An antibody Fv against the molybdopterin synthase sulfur carrier subunit

The surface this antibody covers is a patch of strands and adjoining loops, together with the glycine-rich C-terminal tail, on the molybdopterin synthase sulfur carrier subunit from Bacteroidota. All structures and binding changes here are computed, not measured in the lab.

Target sequence: MQIKLKYFGEIAELIGSTEEVIKVDEGYYSNHLCNLLEKKHRGINSINYRIAINQAISNDTVVLNEADEVAFLPSFAGG

Starting antibody: VH: QVQLQQSGPELEKPGASVKISCKASGYTFTDVLYNWVKQSHGKSLEWIGLILHPFPIKSYNQKFRGKATLTVDKSSSTAYMDLLSLTSEDSAVYFCARTTKDSKKEIYWGSGTPVTVSS VL: DIELTQSPAIMSASPGEKVTMTCSASSSLSYIHWYQQKSGTSPKRWIYDKTKLQSGVPGRFSGSGSGNSYSLTISSVEAEDDATYYCQQSEDAVWTFGSGTKVEIK

A model of the two together, with the target as the first chain:
Amino acid sequence: MQIKLKYFGEIAELIGSTEEVIKVDEGYYSNHLCNLLEKKHRGINSINYRIAINQAISNDTVVLNEADEVAFLPSFAGG
Amino acid sequence: QVQLQQSGPELEKPGASVKISCKASGYTFTDVLYNWVKQSHGKSLEWIGLILHPFPIKSYNQKFRGKATLTVDKSSSTAYMDLLSLTSEDSAVYFCARTTKDSKKEIYWGSGTPVTVSS
Amino acid sequence: DIELTQSPAIMSASPGEKVTMTCSASSSLSYIHWYQQKSGTSPKRWIYDKTKLQSGVPGRFSGSGSGNSYSLTISSVEAEDDATYYCQQSEDAVWTFGSGTKVEIK
């Protein structure tokens, strides 16, 4: 299945892009996606960040669906 | 330096909807979080949700899903909250609060928008 | 869901007294804050990140915490400290407020 990724702030700077599309297995979880990117780009795990799925901040691990949009947001402390 | 101007008091009937605005003046920032808070008369503060400006990533308090809808206007540095299907329990003062990406140091609050639902 | 329980709900103090109010959380927090609100005004963040005073906050205010319990202390209250104080958490871009401690200065 295809997932749309959006990168913000220092995550976008580290990766060198503001967006990409990736292919992952069906039934892929949001934490698996985070681990994949942290493994691919080692500097990401030192950045405090949150994800949003389809413009909604995700506080829990959830299953991803075809064409989901996942945004990677450097943490806004206290918010 | 930064001021949040909220729209004025609202008086509405049960079943109506209202749209409350929160406009940042003075300086424009990217990737700014707007939080919305309800305070009923003489009661504690209830968090409604947040929205990122200008890319409208949102989070809602479960209690307000279906009651409140958060939007932003990219071009005017304005955040909005719509309250739907008003009842007397929606009568309160509604605040917006804004943080920057360096939000550990600064948070700005609007003066509040009173909403009164009569009858 | 994180719950915040404040104690006491109301307290009275005379000028010069030391007052302490508490906020108990259902889990240990990294992002716990305190707000001051005077009647008819917007809340103002007073203490952030447990211990750090917001700019312009008098030095008589302090914040502390251990385990799941957090405190706001006023070492010597003044008349202008008459207000309601709320603890607030902001873990994972979610806000929760305590029910408040109303401080009445005689």

Numbering is sequential along each chain. At the outset, heavy-chain CDR-H2 lies against target K6, F8, A52, Q55, I57 and L73, while other loops meet the tail at F76, A77 and G78. Each round is compared with the baseline, the best design so far.

Round 1. Swapping heavy-chain D to G at position 31 and light-chain H to Y at position 33 yields a binder predicted to grip less firmly than the baseline. The aspartate grazes target F8 and F76, the histidine G78. The variant cannot be placed reliably, and these faint contacts do not explain the loss.

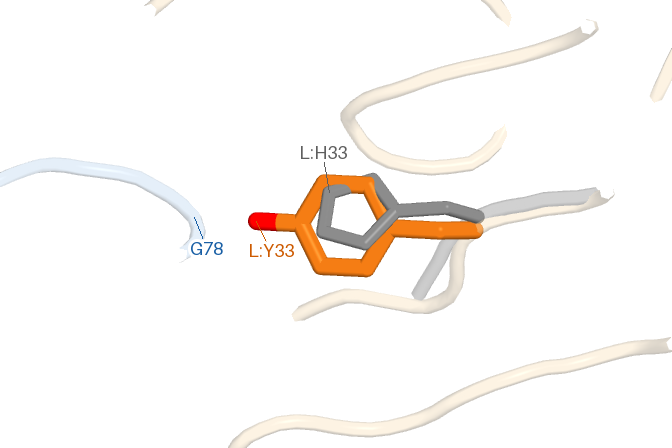
Light-chain H to Y at position 33 near target G78, overlaid on the earlier pose, with the old side chain gray, the new orange and the target blue. In every panel, a dashed line is a polar contact in that particular model; the text goes by what most predictions agree on, which may be fewer bonds.

Round 2. After heavy-chain D to Y at position 31, predicted affinity is on a par with the baseline. The ring packs against target F8, which aspartate only brushes. Light-chain Y31 also gains a hydrogen bond to target N48, and light-chain D92 reaches R50. The added contacts bring no clear benefit, so the baseline stands.

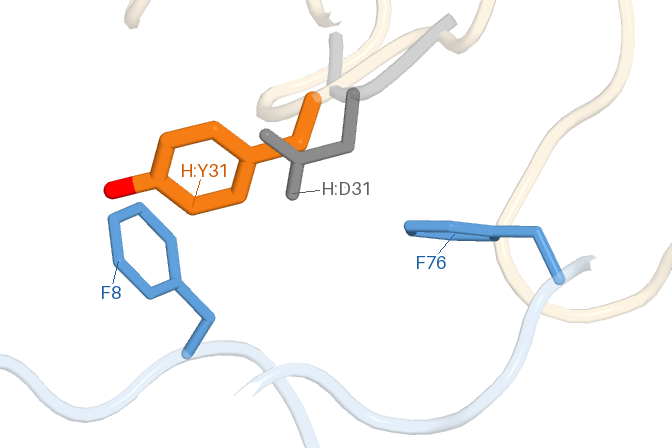
Heavy-chain D to Y at position 31, with target F8 and F76.

Round 3. Where light-chain V to P at position 94 is made, predicted affinity slips. This CDR-L3 valine hardly touches target N59, and the variant has no dependable pose. Proline may force an unsuitable bend on the loop.

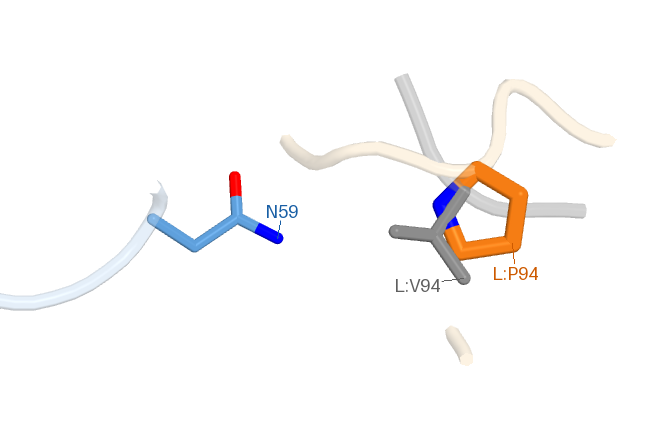
Light-chain V to P at position 94, with target N59.

Round 4. Heavy-chain T to I at position 100 leaves the modelled complex about as stable as before. Threonine skims target F76, while isoleucine makes no lasting contact. Heavy-chain L50, L52 and F55 pick up target F76, F8 and E69 respectively, but the swap is not kept.

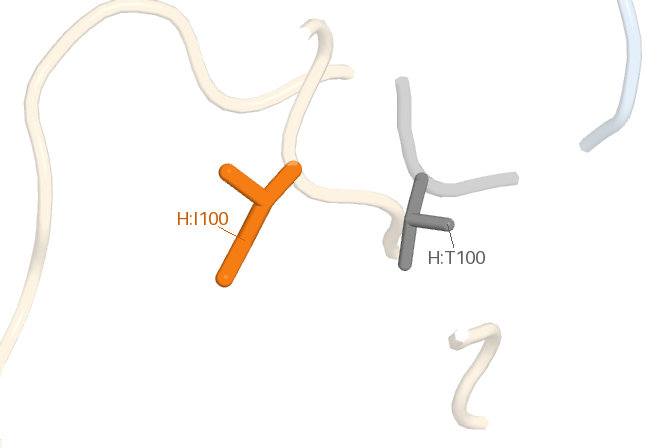
Heavy-chain T to I at position 100, with no target residue near enough to draw.

Round 5. Two heavy-chain swaps, D to S at position 31 and L to V at position 33, give a weaker predicted grip. D31 lies at the fringe of target F8 and F76, whereas L33 packs against F76. Shorter valine may fall short of that ring, though the pose is uncertain and neither swap is tested alone.

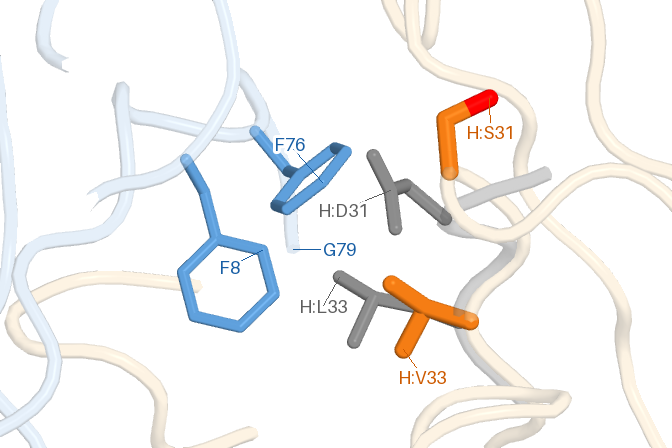
Heavy-chain D to S at position 31 and L to V at position 33, overlaid on the earlier pose, with target F8, F76 and G79.

Round 6. After heavy-chain K to P at position 58 and S to N at position 103, the binder is expected to lose affinity. K58 forms backbone-to-backbone hydrogen bonds with target Q55 and I57, while S103 only brushes F76 and G78. No reliable pose emerges. Proline lacks an amide hydrogen and could disrupt the pairing, although the asparagine may contribute.

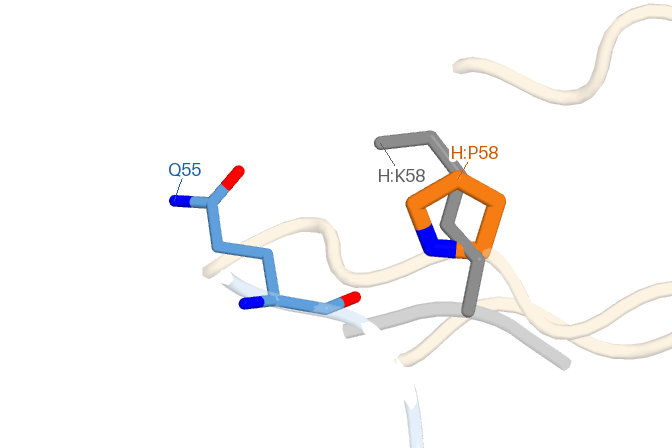
Heavy-chain K to P at position 58, overlaid on the earlier pose, with target Q55.

Round 7. Where heavy-chain P to H at position 56 accompanies the same S to N at position 103, predicted affinity falls. P56 lightly touches target Q55, and the variant's placement is unresolved. Losing proline might loosen CDR-H2, but the asparagine, common to this round and the previous one, is equally suspect.

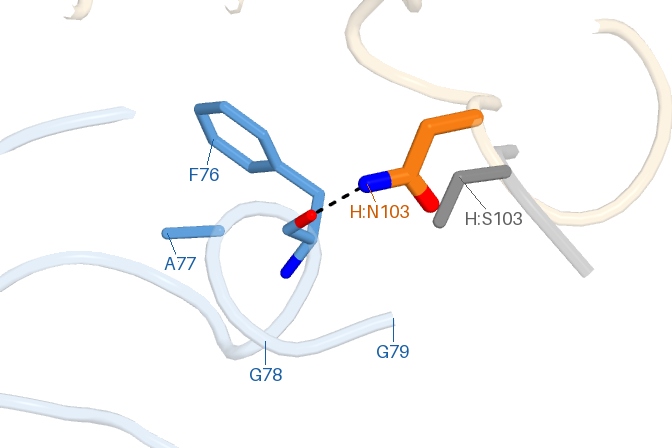
Heavy-chain S to N at position 103, with target F76 through G79.

Round 8. Heavy-chain L to V at position 33 with light-chain A to G at position 93 destabilizes the modelled complex, leaving its pose in doubt. The leucine rests on target F76, and the alanine grazes target I57. Both swaps remove nonpolar bulk, so thinner packing is a plausible cause.

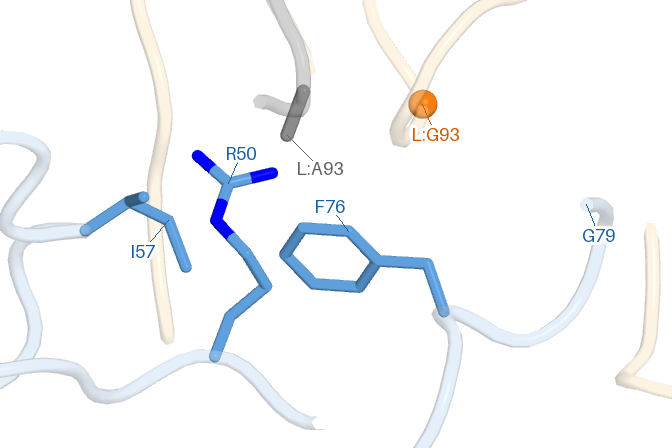
Light-chain A to G at position 93, with target R50, I57, F76 and G79.

Round 9. Swapping heavy-chain L to Y at position 33 and light-chain Y to Q at position 31 yields a firmer predicted grip. The new tyrosine keeps the contact with target F76, while glutamine gives up the packing on A77. Heavy-chain L52, F55 and P56 gain contacts with target F8, E69 and Q55 respectively. A broad ring may suit F76, consistent with the losses in both valine variants, but neither swap can be credited alone. Both enter the baseline.

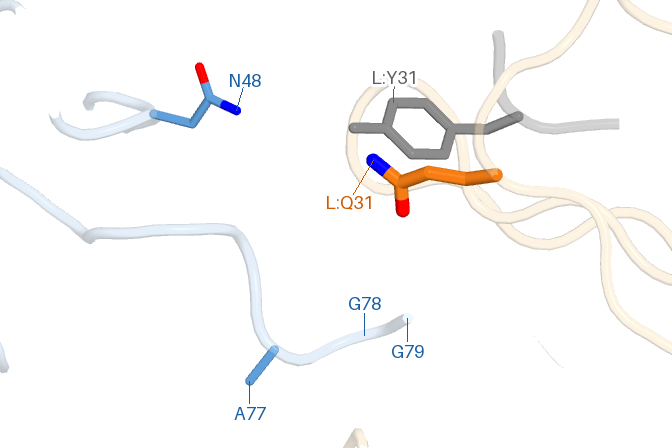
Light-chain Y to Q at position 31, with target N48, A77, G78 and G79.

Round 10. After heavy-chain I to N at position 57, the binder shows a large predicted loss in affinity and no trustworthy pose. The isoleucine nestles among target F8, A52, Q55, I57 and L73. This mostly nonpolar patch probably cannot repay the cost of stripping water from an amide.

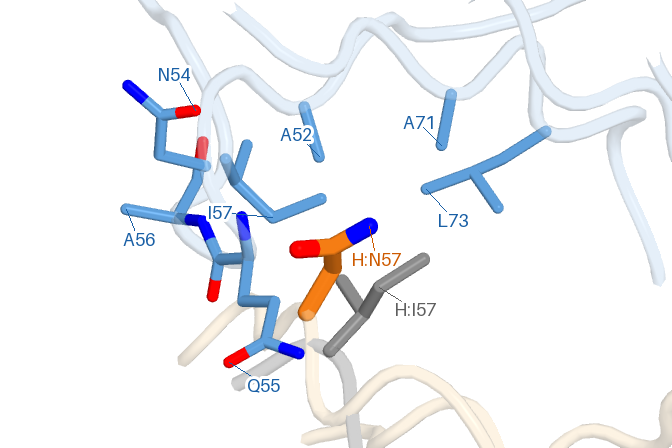
Heavy-chain I to N at position 57, with target residues including A52, Q55, I57 and L73.

Round 11. Where heavy-chain F to Q at position 55 joins light-chain S to T at position 90, predicted affinity drops sharply. The phenylalanine spans target K6, F8, Q55 and E69, and the serine sits against G79. Losing the ring's broad face or crowding the tail could be responsible; the pose is too uncertain to tell.

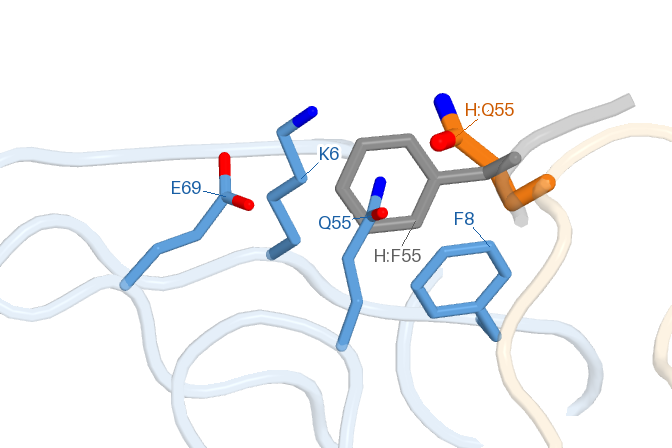
Heavy-chain F to Q at position 55, with target K6, F8, Q55 and E69.

Round 12. Light-chain A to F at position 93 stabilizes the modelled complex. In the baseline, alanine packs against target I57 and F76; phenylalanine covers R50, I57 and L73. The ring appears to fill space between the aliphatic side chains and the arginine. This swap is carried forward.

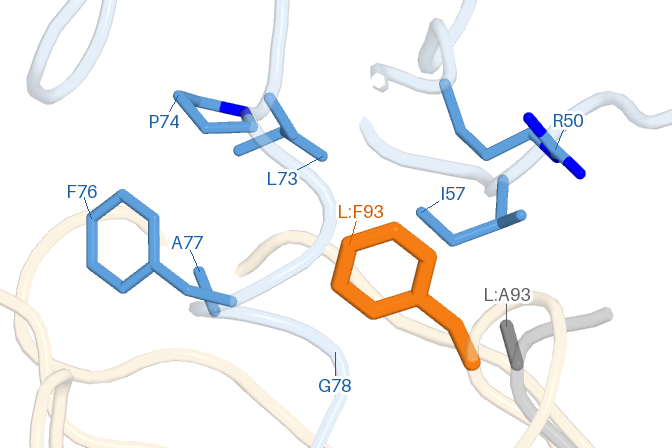
Light-chain A to F at position 93, with target residues including R50, I57, L73 and F76.

Round 13. Swapping heavy-chain P to F at position 56 and light-chain F to W at position 93 yields a binder expected to hold less firmly. Tryptophan keeps target R50, I57 and L73, adds F76 and hydrogen-bonds to the P74 backbone. However, heavy-chain F56 only skims Q55, where proline packs, and neighboring F55 loses K6, Q55 and E69. A disturbed CDR-H2 may outweigh the gains, so tryptophan's own effect remains unknown.

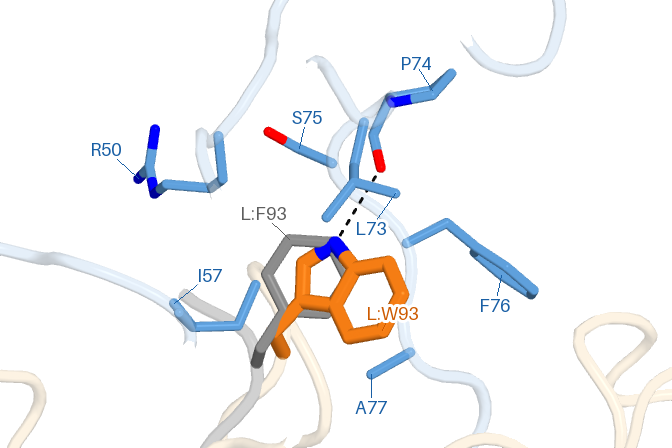
Light-chain F to W at position 93, with target residues including R50, I57, L73, P74 and F76.

Round 14. After light-chain F to V at position 93, predicted affinity is far below the baseline. Valine retains target R50 and I57 and touches A77 but no longer reaches L73, and heavy-chain K101 loses F76. Nonpolar character alone seems insufficient without the ring's reach.

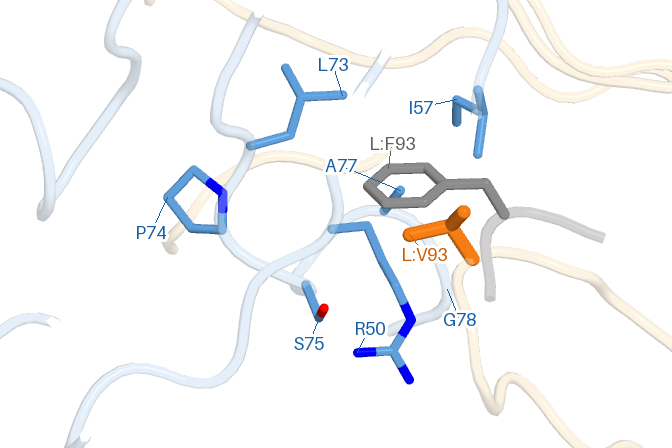
Light-chain F to V at position 93, with target residues including R50, I57, L73 and A77.

Round 15. Where heavy-chain F to A at position 55 and light-chain F to L at position 93 are made, predicted affinity falls steeply. Alanine keeps only a faint touch on target Q55. Leucine retains R50 but trades I57 and L73 for A77 and S75, pairing with the latter's backbone. Light-chain Q31 gains target F76, but heavy-chain K101 loses it, and the salt bridge from light-chain D92 to target R50 breaks. Removing either ring could account for the damage.

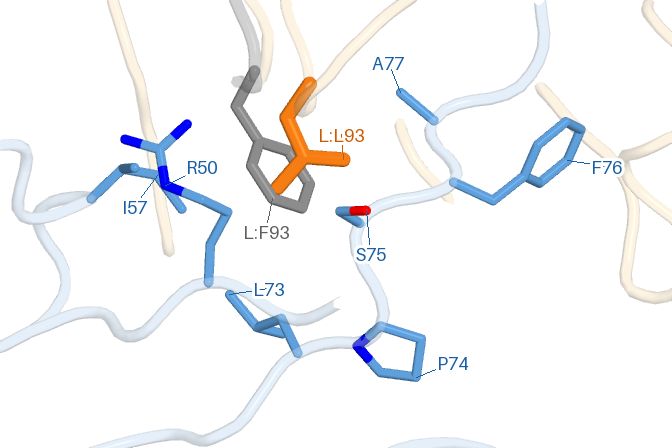
Light-chain F to L at position 93, with target residues including R50, I57, L73, S75 and A77.

Round 16. Heavy-chain K to E at position 101 with light-chain W to F at position 95 makes the modelled complex more stable. Glutamate keeps lysine's contact with target F76 and adds P74. Phenylalanine exchanges tryptophan's hydrogen bond to the G79 backbone for packing on F76. Heavy-chain L50 and light-chain S90 also close on F76, while heavy-chain S59 leaves target I57. Fuller enclosure of F76 may explain the pair's gain, and both swaps are kept.

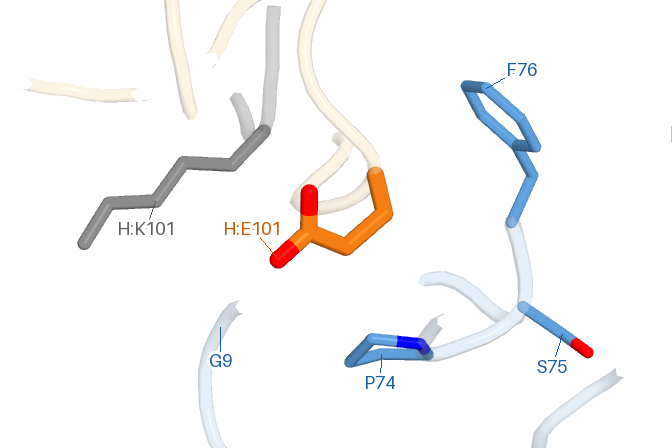
Heavy-chain K to E at position 101, with target G9, P74, S75 and F76.

The best design is that of round 16, with a confidently modelled interface and predicted binding far better than at the start. It carries heavy-chain Y33 and E101 and light-chain Q31, F93 and F95.

Final antibody: VH: QVQLQQSGPELEKPGASVKISCKASGYTFTDVYYNWVKQSHGKSLEWIGLILHPFPIKSYNQKFRGKATLTVDKSSSTAYMDLLSLTSEDSAVYFCARTTEDSKKEIYWGSGTPVTVSS VL: DIELTQSPAIMSASPGEKVTMTCSASSSLSQIHWYQQKSGTSPKRWIYDKTKLQSGVPGRFSGSGSGNSYSLTISSVEAEDDATYYCQQSEDFVFTFGSGTKVEIK

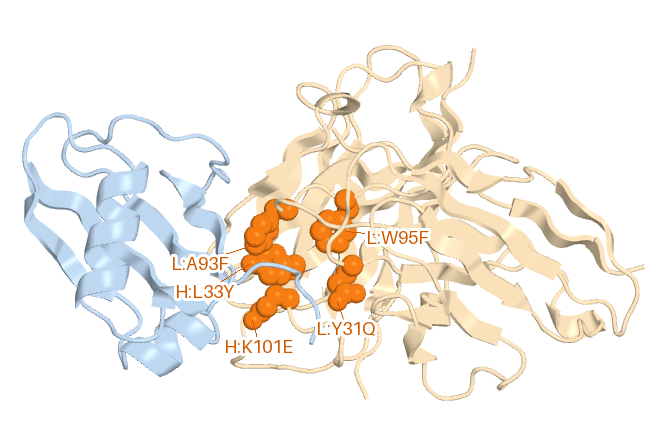
The final complex, target pale blue and binder pale orange, with side chains that differ from the start as orange spheres.

The predictions favor nonpolar cover over the target's strands: heavy-chain isoleucine at 57 against F8, A52, I57 and L73, heavy-chain phenylalanine at 55 across K6 and F8, and light-chain phenylalanine at 93 spanning R50, I57 and L73. Around target F76 they favor an enclosure that includes the rings of heavy-chain Y33 and light-chain F95, along with heavy-chain E101, though each arrived in a paired swap. Polar support comes from the heavy-chain K58 backbone pairing with target Q55 and I57, the light-chain D92 salt bridge to R50, and a light-chain D49 hydrogen bond to the G79 backbone.

They disfavor asparagine at heavy-chain 57, valine at light-chain 93 and proline at light-chain 94. On the weaker evidence of paired swaps, they also argue against shrinking heavy-chain 33 or 55, replacing heavy-chain P56, or introducing heavy-chain P58 or N103.